# A nanobody against a bacterial DUF1653 domain-containing protein

The starting design is a nanobody that lies across the strands of a bacterial DUF1653 domain-containing protein, using all three CDRs and part of its framework.

Target: MAYMHKNSKGESYYLHGRMVTLRGGLKLKIFYFARKPKGKDEIEAIPDGYKVVENKRTGLPMLKKAK

Starting nanobody: QVQLVESGGGLVQAGGSLRLSCAASGYLSDDYIMGWFRQAPGKEREGVAAMDIKQGTTLYADSVKGRFTISRDKGKNTVYLQMDSLKPEDTATYYCAAILFGSDYSLNYQWGQGTQVTVSS

The two are predicted to dock like this:
């Protein structure tokens, strides 16, 4: 079950994340919201240290580090 | 579709500092991951530092943590690598990269030409 964020326009977005490996072995966790749950890479809750922010023009949510 | 030009490399004594710059000639959207990589002769290119601009996340290779800092100047469309407490083993060609994810989440790298950093003992 993906965490759902309803934006200011009433649109539902579902949180996803995946680990990517950069050349040479650096590992980066990428988070994104999609209009539909993808069935893979779904995240059930906002990770510690992050908050949801919303693009004011489009309403597109994203995670941003809160610390 | 972005061209990257590194500068700021040179010869420096161990314990010294250098600041590398990576100037982008096109628009550098928040969708890019910006990274610094290095390659010593006979070795594979390895990641040194990366910045996910959208999420505000930075990360570093263990060998440079506490010594190197990646940063950016949004107004100048420029990414920096501050390198402090340099060691001879930091000697390499340093490359800036702009990294985007494809629709299949594959990584697409656009590389600069590289700048040489040489650290003498």
């Amino acid at each position: 079950m993906a965490y759902m964020h309803k934006n200011s326009k009433g649109e539902s977005y579902y949180l996803h994340g995946r680990m990517v490996t950069l050349r040479g072995g650096l590992k980066l966790k990428i988070f994104y919201f999609a209009r539909k749950p993808k069935g893979k890479d779904e995240i059930e809750a906002i990770p510690d240290g992050y908050k949801v922010v919303e693009n004011k023009r489009t309403g597109l949510p994203m995670l941003k580090k809160a610390k | 579709q972005v061209q990257l030009v590194e500068s700021g490399g040179g010869l420096v004594q161990a314990g010294g500092s250098l600041r590398l710059s990576c100037a982008a000639s096109g628009y550098l959207s928040d969708d890019y991951i910006m990274g610094w990589f290095r390659q010593a002769p006979g070795k594979e290119r390895e990641g040194v530092a990366a910045m996910d601009i959208k999420q505000g996340t930075t990360l570093y290779a263990d060998s440079v943590k506490g010594r190197f800092t990646i940063s950016r100047d949004k107004g100048k469309n420029t990414v920096y690598l501050q390198m402090d407490s340099l060691k001879p083993e930091d000697t390499a060609t340093y490359y800036c990269a702009a990294i985007l994810f494809g629709s299949d989440y594959s990584l697409n790298y656009q590389w600069g030409q590289g700048t040489q950093v040489t650290v003498s003992s």

Numbering is sequential along each chain and follows no antibody scheme. Residues belong to the nanobody unless marked as the target's. The structures are computed, and every outcome reflects a prediction about the interface, with no affinity measured.

Phe37, Tyr109 and Trp111 gather around the target's loop residue Arg23. Nearby, Ile33, Leu59 and Ile99 cover target Leu22, Leu26 and Leu28. Phe101 and Tyr105 extend CDR3 over target Arg18, Val20, Ile30 and Tyr32, while Gln55 in CDR2 meets target Phe31 and Lys65.

## The CDR3 aromatics and their surroundings

Trial 1 puts histidine in place of Asp52, glycine in place of Lys54 and phenylalanine in place of Tyr105. It outperforms the start in silico and becomes the current lead. His52 rests on target Ile30, which aspartate only grazed, while Gly54 gives up most of the contact with target Met62. Phe105 stays against target Arg18 and Tyr32, without the hydrogen bond to the latter. Removing charges beside nonpolar surface may help, but the mutations cannot be credited separately.

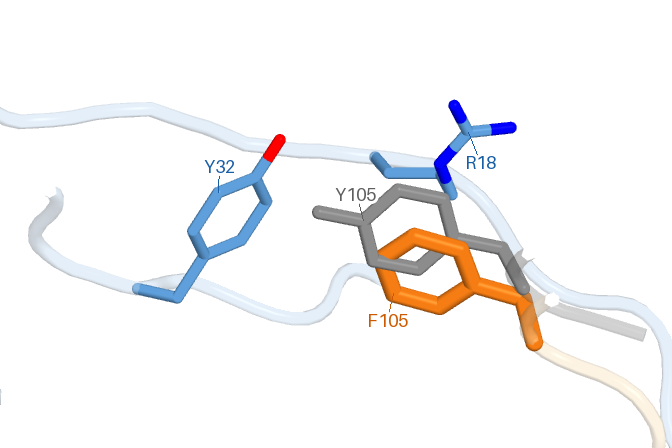
Phenylalanine (orange) in place of Tyr105 (gray), with target Arg18 and Tyr32 (blue). Each close-up shows one of several predicted models, with close polar atoms joined by dashes; the description keeps to bonds found in a majority of the models.

Trial 2, phenylalanine in place of Tyr109, underperforms the current lead by a wide margin. Tyrosine lies against target Arg23 and hydrogen-bonds to its backbone, whereas the variant cannot be placed reliably. Only a hydroxyl has gone, which suggests that this bond anchors the interface.

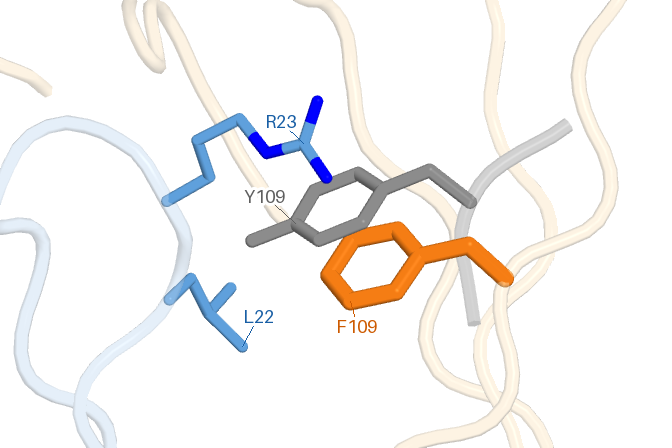
Phenylalanine in place of Tyr109, with target Leu22 and Arg23.

With serine in place of Asp30 and tyrosine in place of Phe101, trial 3 greatly outperforms the current lead in silico, and both mutations are kept. Position 30 still touches target Met62, and Tyr101 holds target Ile30 but leaves Val20. His52 now meets target Leu28, and Gln55 gains a hydrogen bond to the backbone of target Lys29. The benefit may come from this resettling, since the mutated residues' own contacts hardly explain it.

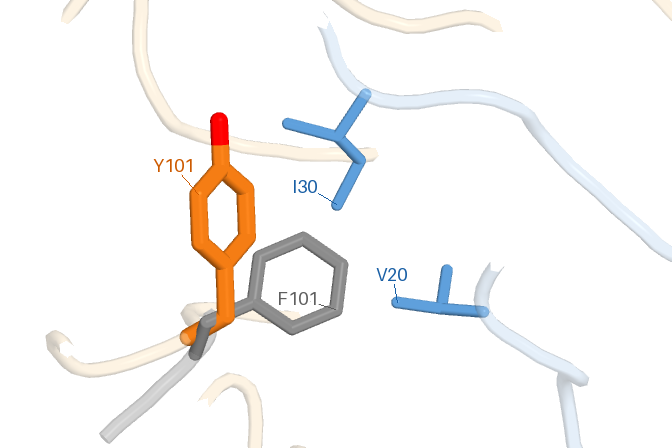
Tyrosine in place of Phe101, with target Val20 and Ile30.

Trial 4 combines glycine in place of Ser30, leucine in place of Phe105 and leucine in place of Tyr109, and underperforms heavily. No dependable complex emerges. Phe105 had spanned target Arg18, Val20, Ile30 and Tyr32, so its ring may be missed, though trial 2 suggests that losing the Tyr109 hydroxyl could suffice.

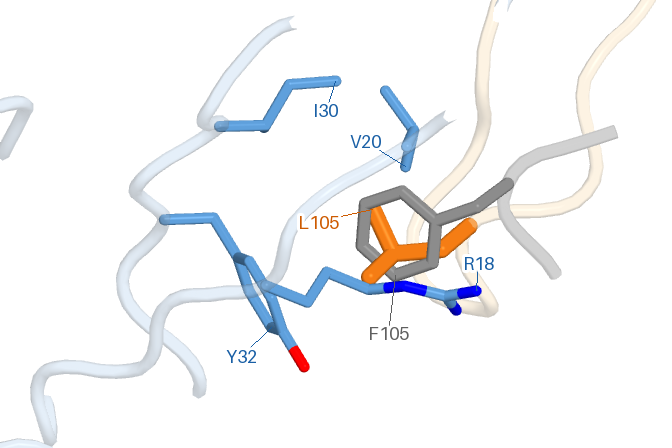
Leucine in place of Phe105, with target Arg18, Val20, Ile30 and Tyr32.

## CDR2 and CDR3 across the strands

Trial 5 has asparagine in place of Asp31, glycine in place of His52 and serine in place of Gly54. In silico, it underperforms markedly. Positions 31 and 54 make little or no contact either way, but Gly52 all but loses target Leu28, and Ser30 leaves target Met62. The missing histidine side chain is a plausible cause.

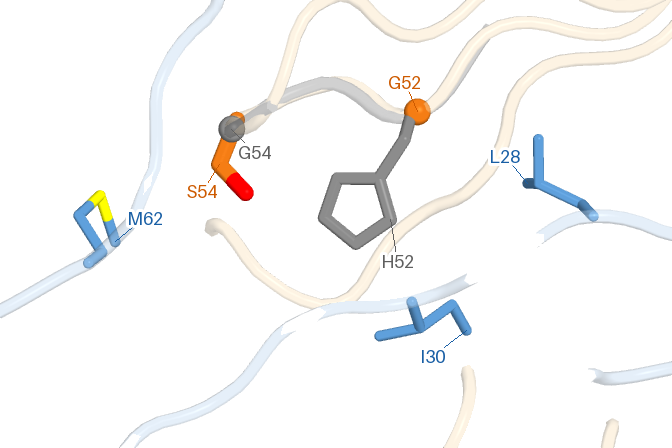
Serine in place of Gly54 and glycine in place of His52, with target Leu28, Ile30 and Met62.

Leucine in place of Ala50, glutamate in place of Leu59 and threonine in place of Phe105 make up trial 6, which strongly underperforms. Leu50 gains packing against target Leu22 and Leu26. However, Glu59 retains only Leu28 of the target's Leu26–Leu28 stretch, and Thr105 merely brushes target Arg18. A charge beside leucines and a lost ring probably outweigh the gain.

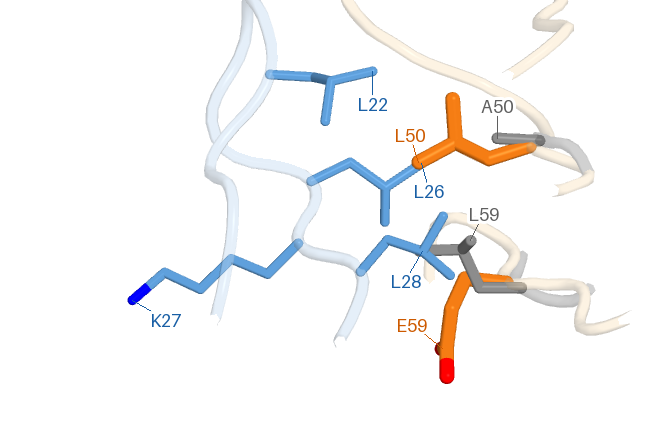
Glutamate in place of Leu59 and leucine in place of Ala50, with target Leu22, Leu26, Lys27 and Leu28.

Trial 7 brings tyrosine in place of Ile33, leucine in place of Gln55 and valine in place of Leu107. It underperforms severely in silico and yields no trustworthy arrangement. Ile33 and Leu107 had both touched target Leu22, and Gln55 had hydrogen-bonded to the target backbone at Lys29 and Phe31. Which change matters is unresolved.

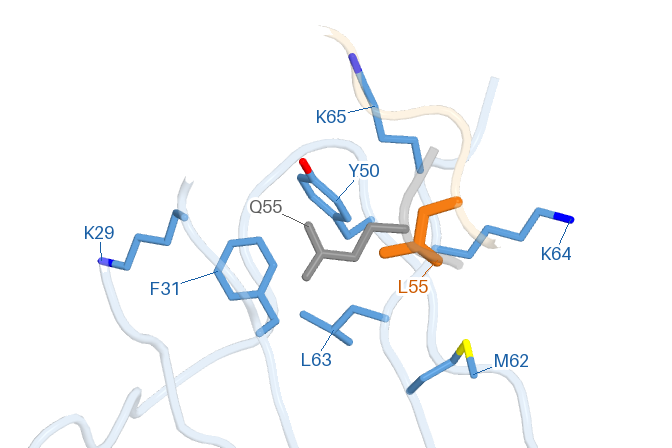
Leucine in place of Gln55, overlaid on the earlier design's pose, with target Lys29, Phe31, Tyr50 and Met62 to Lys65.

In trial 8, a design with methionine in place of Gln55, isoleucine in place of Gly56 and threonine in place of Phe105 underperforms by a long way. Met55 lies against target Ile30 and Phe31 without glutamine's side-chain hydrogen bonds, and Ile56 reaches target Lys64. Thr105 again vacates the patch the ring covered, a loss the new contacts may not repay.

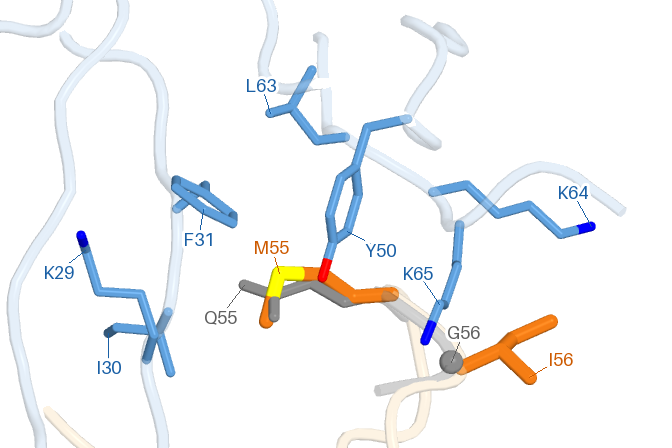
Methionine in place of Gln55 and isoleucine in place of Gly56, with target Ile30, Phe31, Lys64 and Lys65.

Trial 9 places serine in place of Thr57, phenylalanine in place of Tyr101 and tyrosine in place of Phe105. The result greatly underperforms in silico. Ser57 loses threonine's packing with target Leu28 and its hydrogen bond to target Tyr50. Phe101 shifts from target Ile30 to Arg18 and Val20, and Tyr105 keeps only target Arg18. Together, these conservative mutations seem to displace both rings.

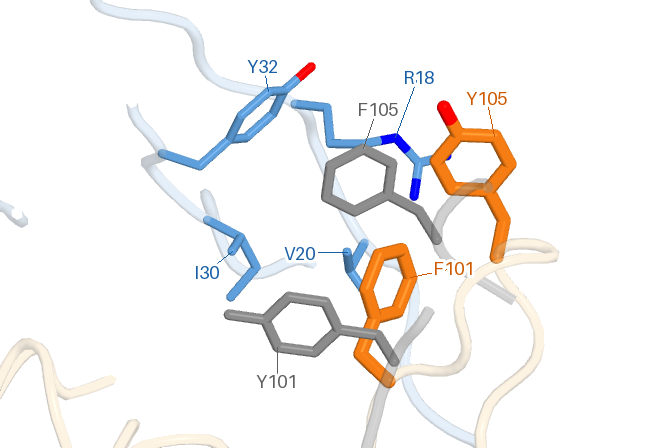
Tyrosine in place of Phe105 and phenylalanine in place of Tyr101, with target Arg18, Val20, Ile30 and Tyr32.

Trial 10 is leucine in place of Gln55 alone, and it underperforms the current lead substantially. Leucine contacts target Ile30, Phe31 and Leu63 and keeps the main-chain bond to target Lys65. Its side chain cannot hydrogen-bond to target Lys29 and Phe31, and in this background the extra packing apparently does not compensate.

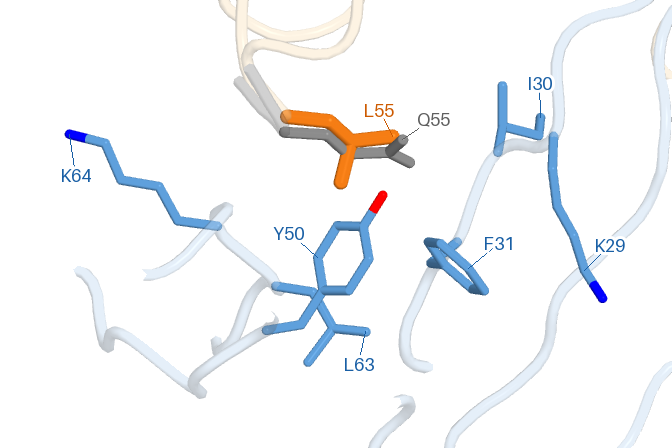
Leucine in place of Gln55, with target Lys29, Ile30, Phe31 and Leu63.

Asparagine in place of Ile99 and tryptophan in place of Phe105 leave trial 11 underperforming badly in silico. Its position on the target is uncertain. A polar amide may suit target Leu22 less than isoleucine did, or the larger ring may not fit the phenylalanine site.

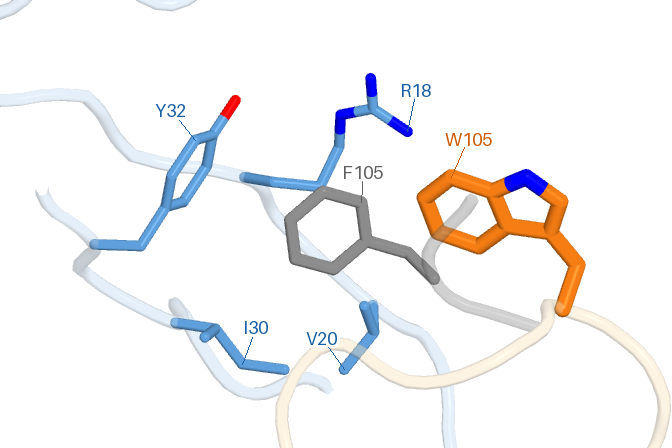
Tryptophan in place of Phe105, overlaid on the earlier design's pose, with target Arg18, Val20, Ile30 and Tyr32.

Trial 12 carries glutamate in place of Gly56, leucine in place of Phe105 and tryptophan in place of Leu107, and underperforms by a large margin. Glu56 forms a salt bridge with target Lys64, and Trp107 covers target Val20 as well as Leu22. Yet Leu105 reaches only target Arg18, and Thr57 loses its hydrogen bond to target Tyr50. The new contacts appear to be worth less than those lost.

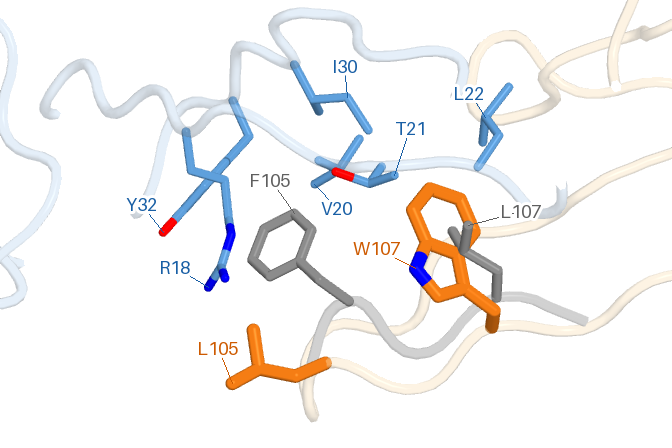
Leucine in place of Phe105 and tryptophan in place of Leu107, with target Arg18, Val20, Leu22, Ile30 and Tyr32.

## The rim and the leucine patch

Trial 13 introduces asparagine in place of Asp31, glycine in place of Asp104 and serine in place of Asn108. It outperforms the current lead in silico, and all three mutations carry forward. Positions 31 and 108 have no persistent contact before or after, and position 104 only skims target Arg18. Two negative charges disappear, but the contacts do not explain the gain.

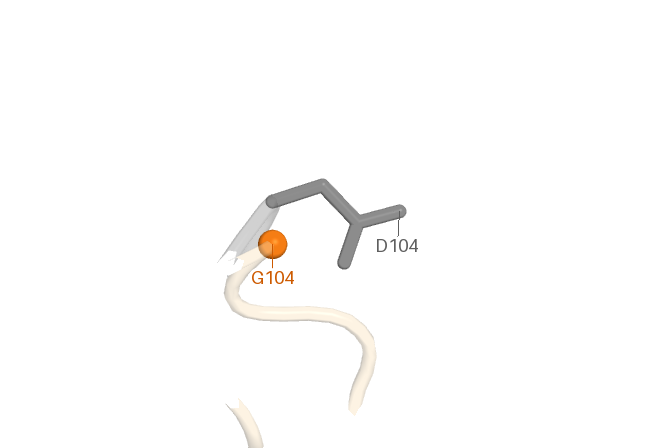
Glycine in place of Asp104, with no target residue near enough to draw.

With glycine in place of Ser30, serine in place of Thr57 and alanine in place of Leu59, trial 14 underperforms. Gly30 lets go of target Met62, and Ala59 of target Lys27. Ser57 trades target Leu28 and Tyr50 for a hydrogen bond to the backbone of target Lys29. The smaller side chains probably cover the surface less well, although neighbouring contacts also shift.

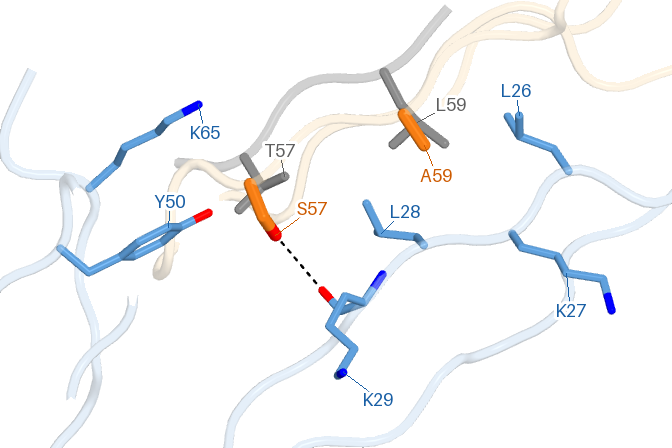
Alanine in place of Leu59 and serine in place of Thr57, with target Leu26 to Lys29, Tyr50 and Lys65.

Trial 15 uses valine in place of Leu59, tyrosine in place of Phe105 and asparagine in place of Tyr109. It underperforms sharply in silico. Valine preserves contact with target Leu26, Lys27 and Leu28, but Tyr105 and Asn109 both disengage. They are the likelier causes, especially with the hydrogen bond to target Arg23 gone.

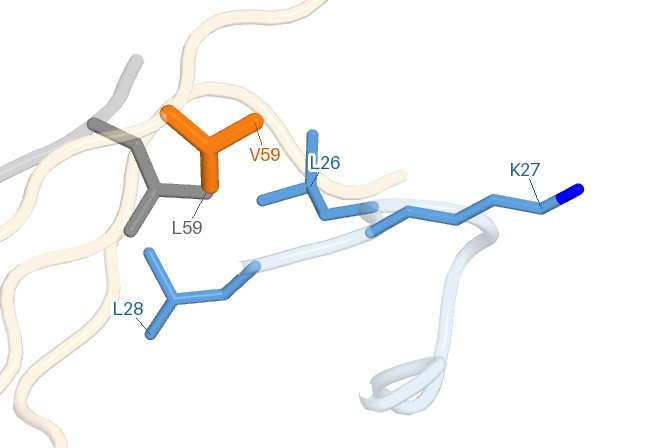
Valine in place of Leu59, with target Leu26, Lys27 and Leu28.

## Position 55 and the surface around target Phe31

Trial 16 pairs arginine in place of Gln55 with tryptophan in place of Tyr101, and greatly underperforms. The old residues both touched target Ile30, and the variant has no credible placement. Added bulk, or positive charge near the target's lysines, could be responsible.

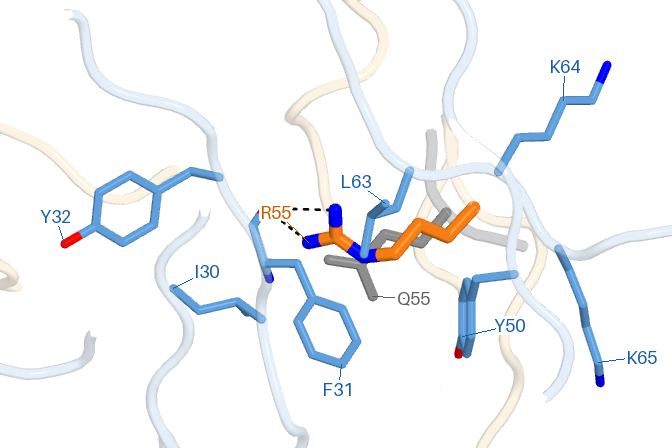
Arginine in place of Gln55, with target Ile30 to Tyr32, Tyr50 and Leu63 to Lys65.

Valine in place of Gln55, in trial 17, underperforms heavily in silico. Valine meets target Phe31 and Tyr50 but lacks glutamine's side-chain hydrogen bonds, and Trp111 comes off target Arg23. This short, branched side chain may offer too little packing in exchange.

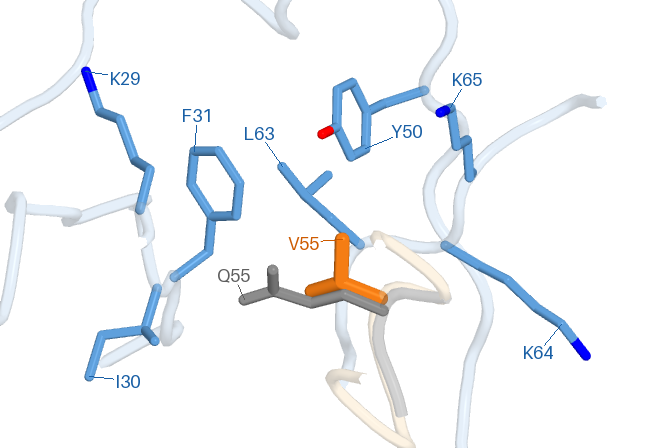
Valine in place of Gln55, with target Lys29, Phe31, Tyr50, Leu63 and Lys65.

Leucine in place of Gln55, in trial 18, outperforms the current lead in silico and is kept. Leu55 gives up glutamine's hydrogen bonds and nestles against target Phe31, Tyr50 and Leu63. Ser29 and Asn31 gain target Met62, and Gly47 bonds to the backbone of target Gly24, though Thr57 and Phe105 lose contacts. The same mutation underperformed substantially in trial 10, and only the trial 13 mutations separate the two designs. Together they may let the loops settle in a way that suits leucine.

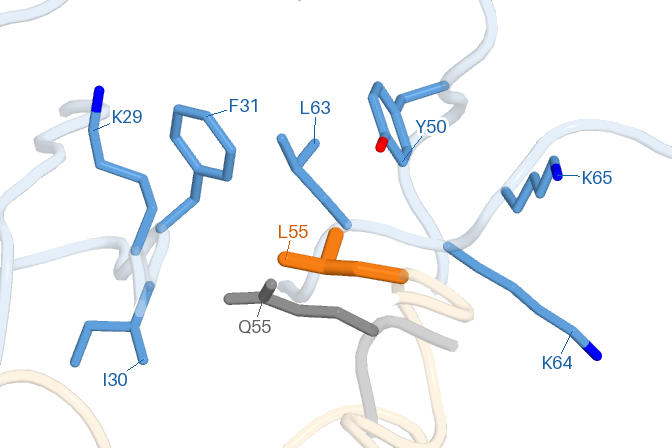
Leucine in place of Gln55, with target Lys29, Phe31, Tyr50, Leu63 and Lys65.

## The whole interface

The trial 18 design is the best overall, far outperforming the start in silico with a confidently predicted interface. It differs from the start by Ser30, Asn31, His52, Gly54, Leu55, Tyr101, Gly104, Phe105 and Ser108.

Final nanobody: QVQLVESGGGLVQAGGSLRLSCAASGYLSSNYIMGWFRQAPGKEREGVAAMHIGLGTTLYADSVKGRFTISRDKGKNTVYLQMDSLKPEDTATYYCAAILYGSGFSLSYQWGQGTQVTVSS

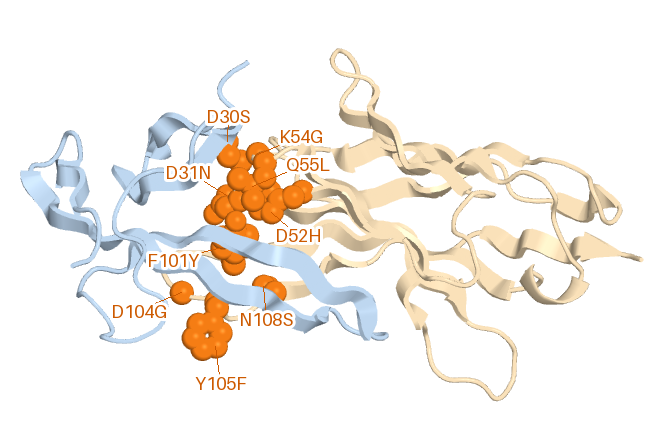
The final complex, with the target pale blue, the nanobody pale orange and side chains that differ from the start as orange spheres.

The predictions favor tyrosine at 109, hydrogen-bonded to the backbone of target Arg23, with Phe37 and Trp111 alongside. They favor aliphatic side chains at 33, 59 and 99 over the target's leucine patch, joined by histidine at 52. In CDR3 they prefer Tyr101, which finally contacts target Ile30 and Tyr32 and bonds to the backbone of target Phe31, and Phe105 against target Arg18 and Tyr32. Small polar residues at 29 to 31 suit target Met62. Position 55 depends on its background: glutamine is preferred before the rim mutations and leucine after them.

The clearest things to avoid are removing the Tyr109 hydroxyl and putting valine at 55, each tested alone. Designs that replace Phe105, strip the side chain from 52, or put a charged or polar residue at 59 or 99 are also disfavored, though those mutations always came with others.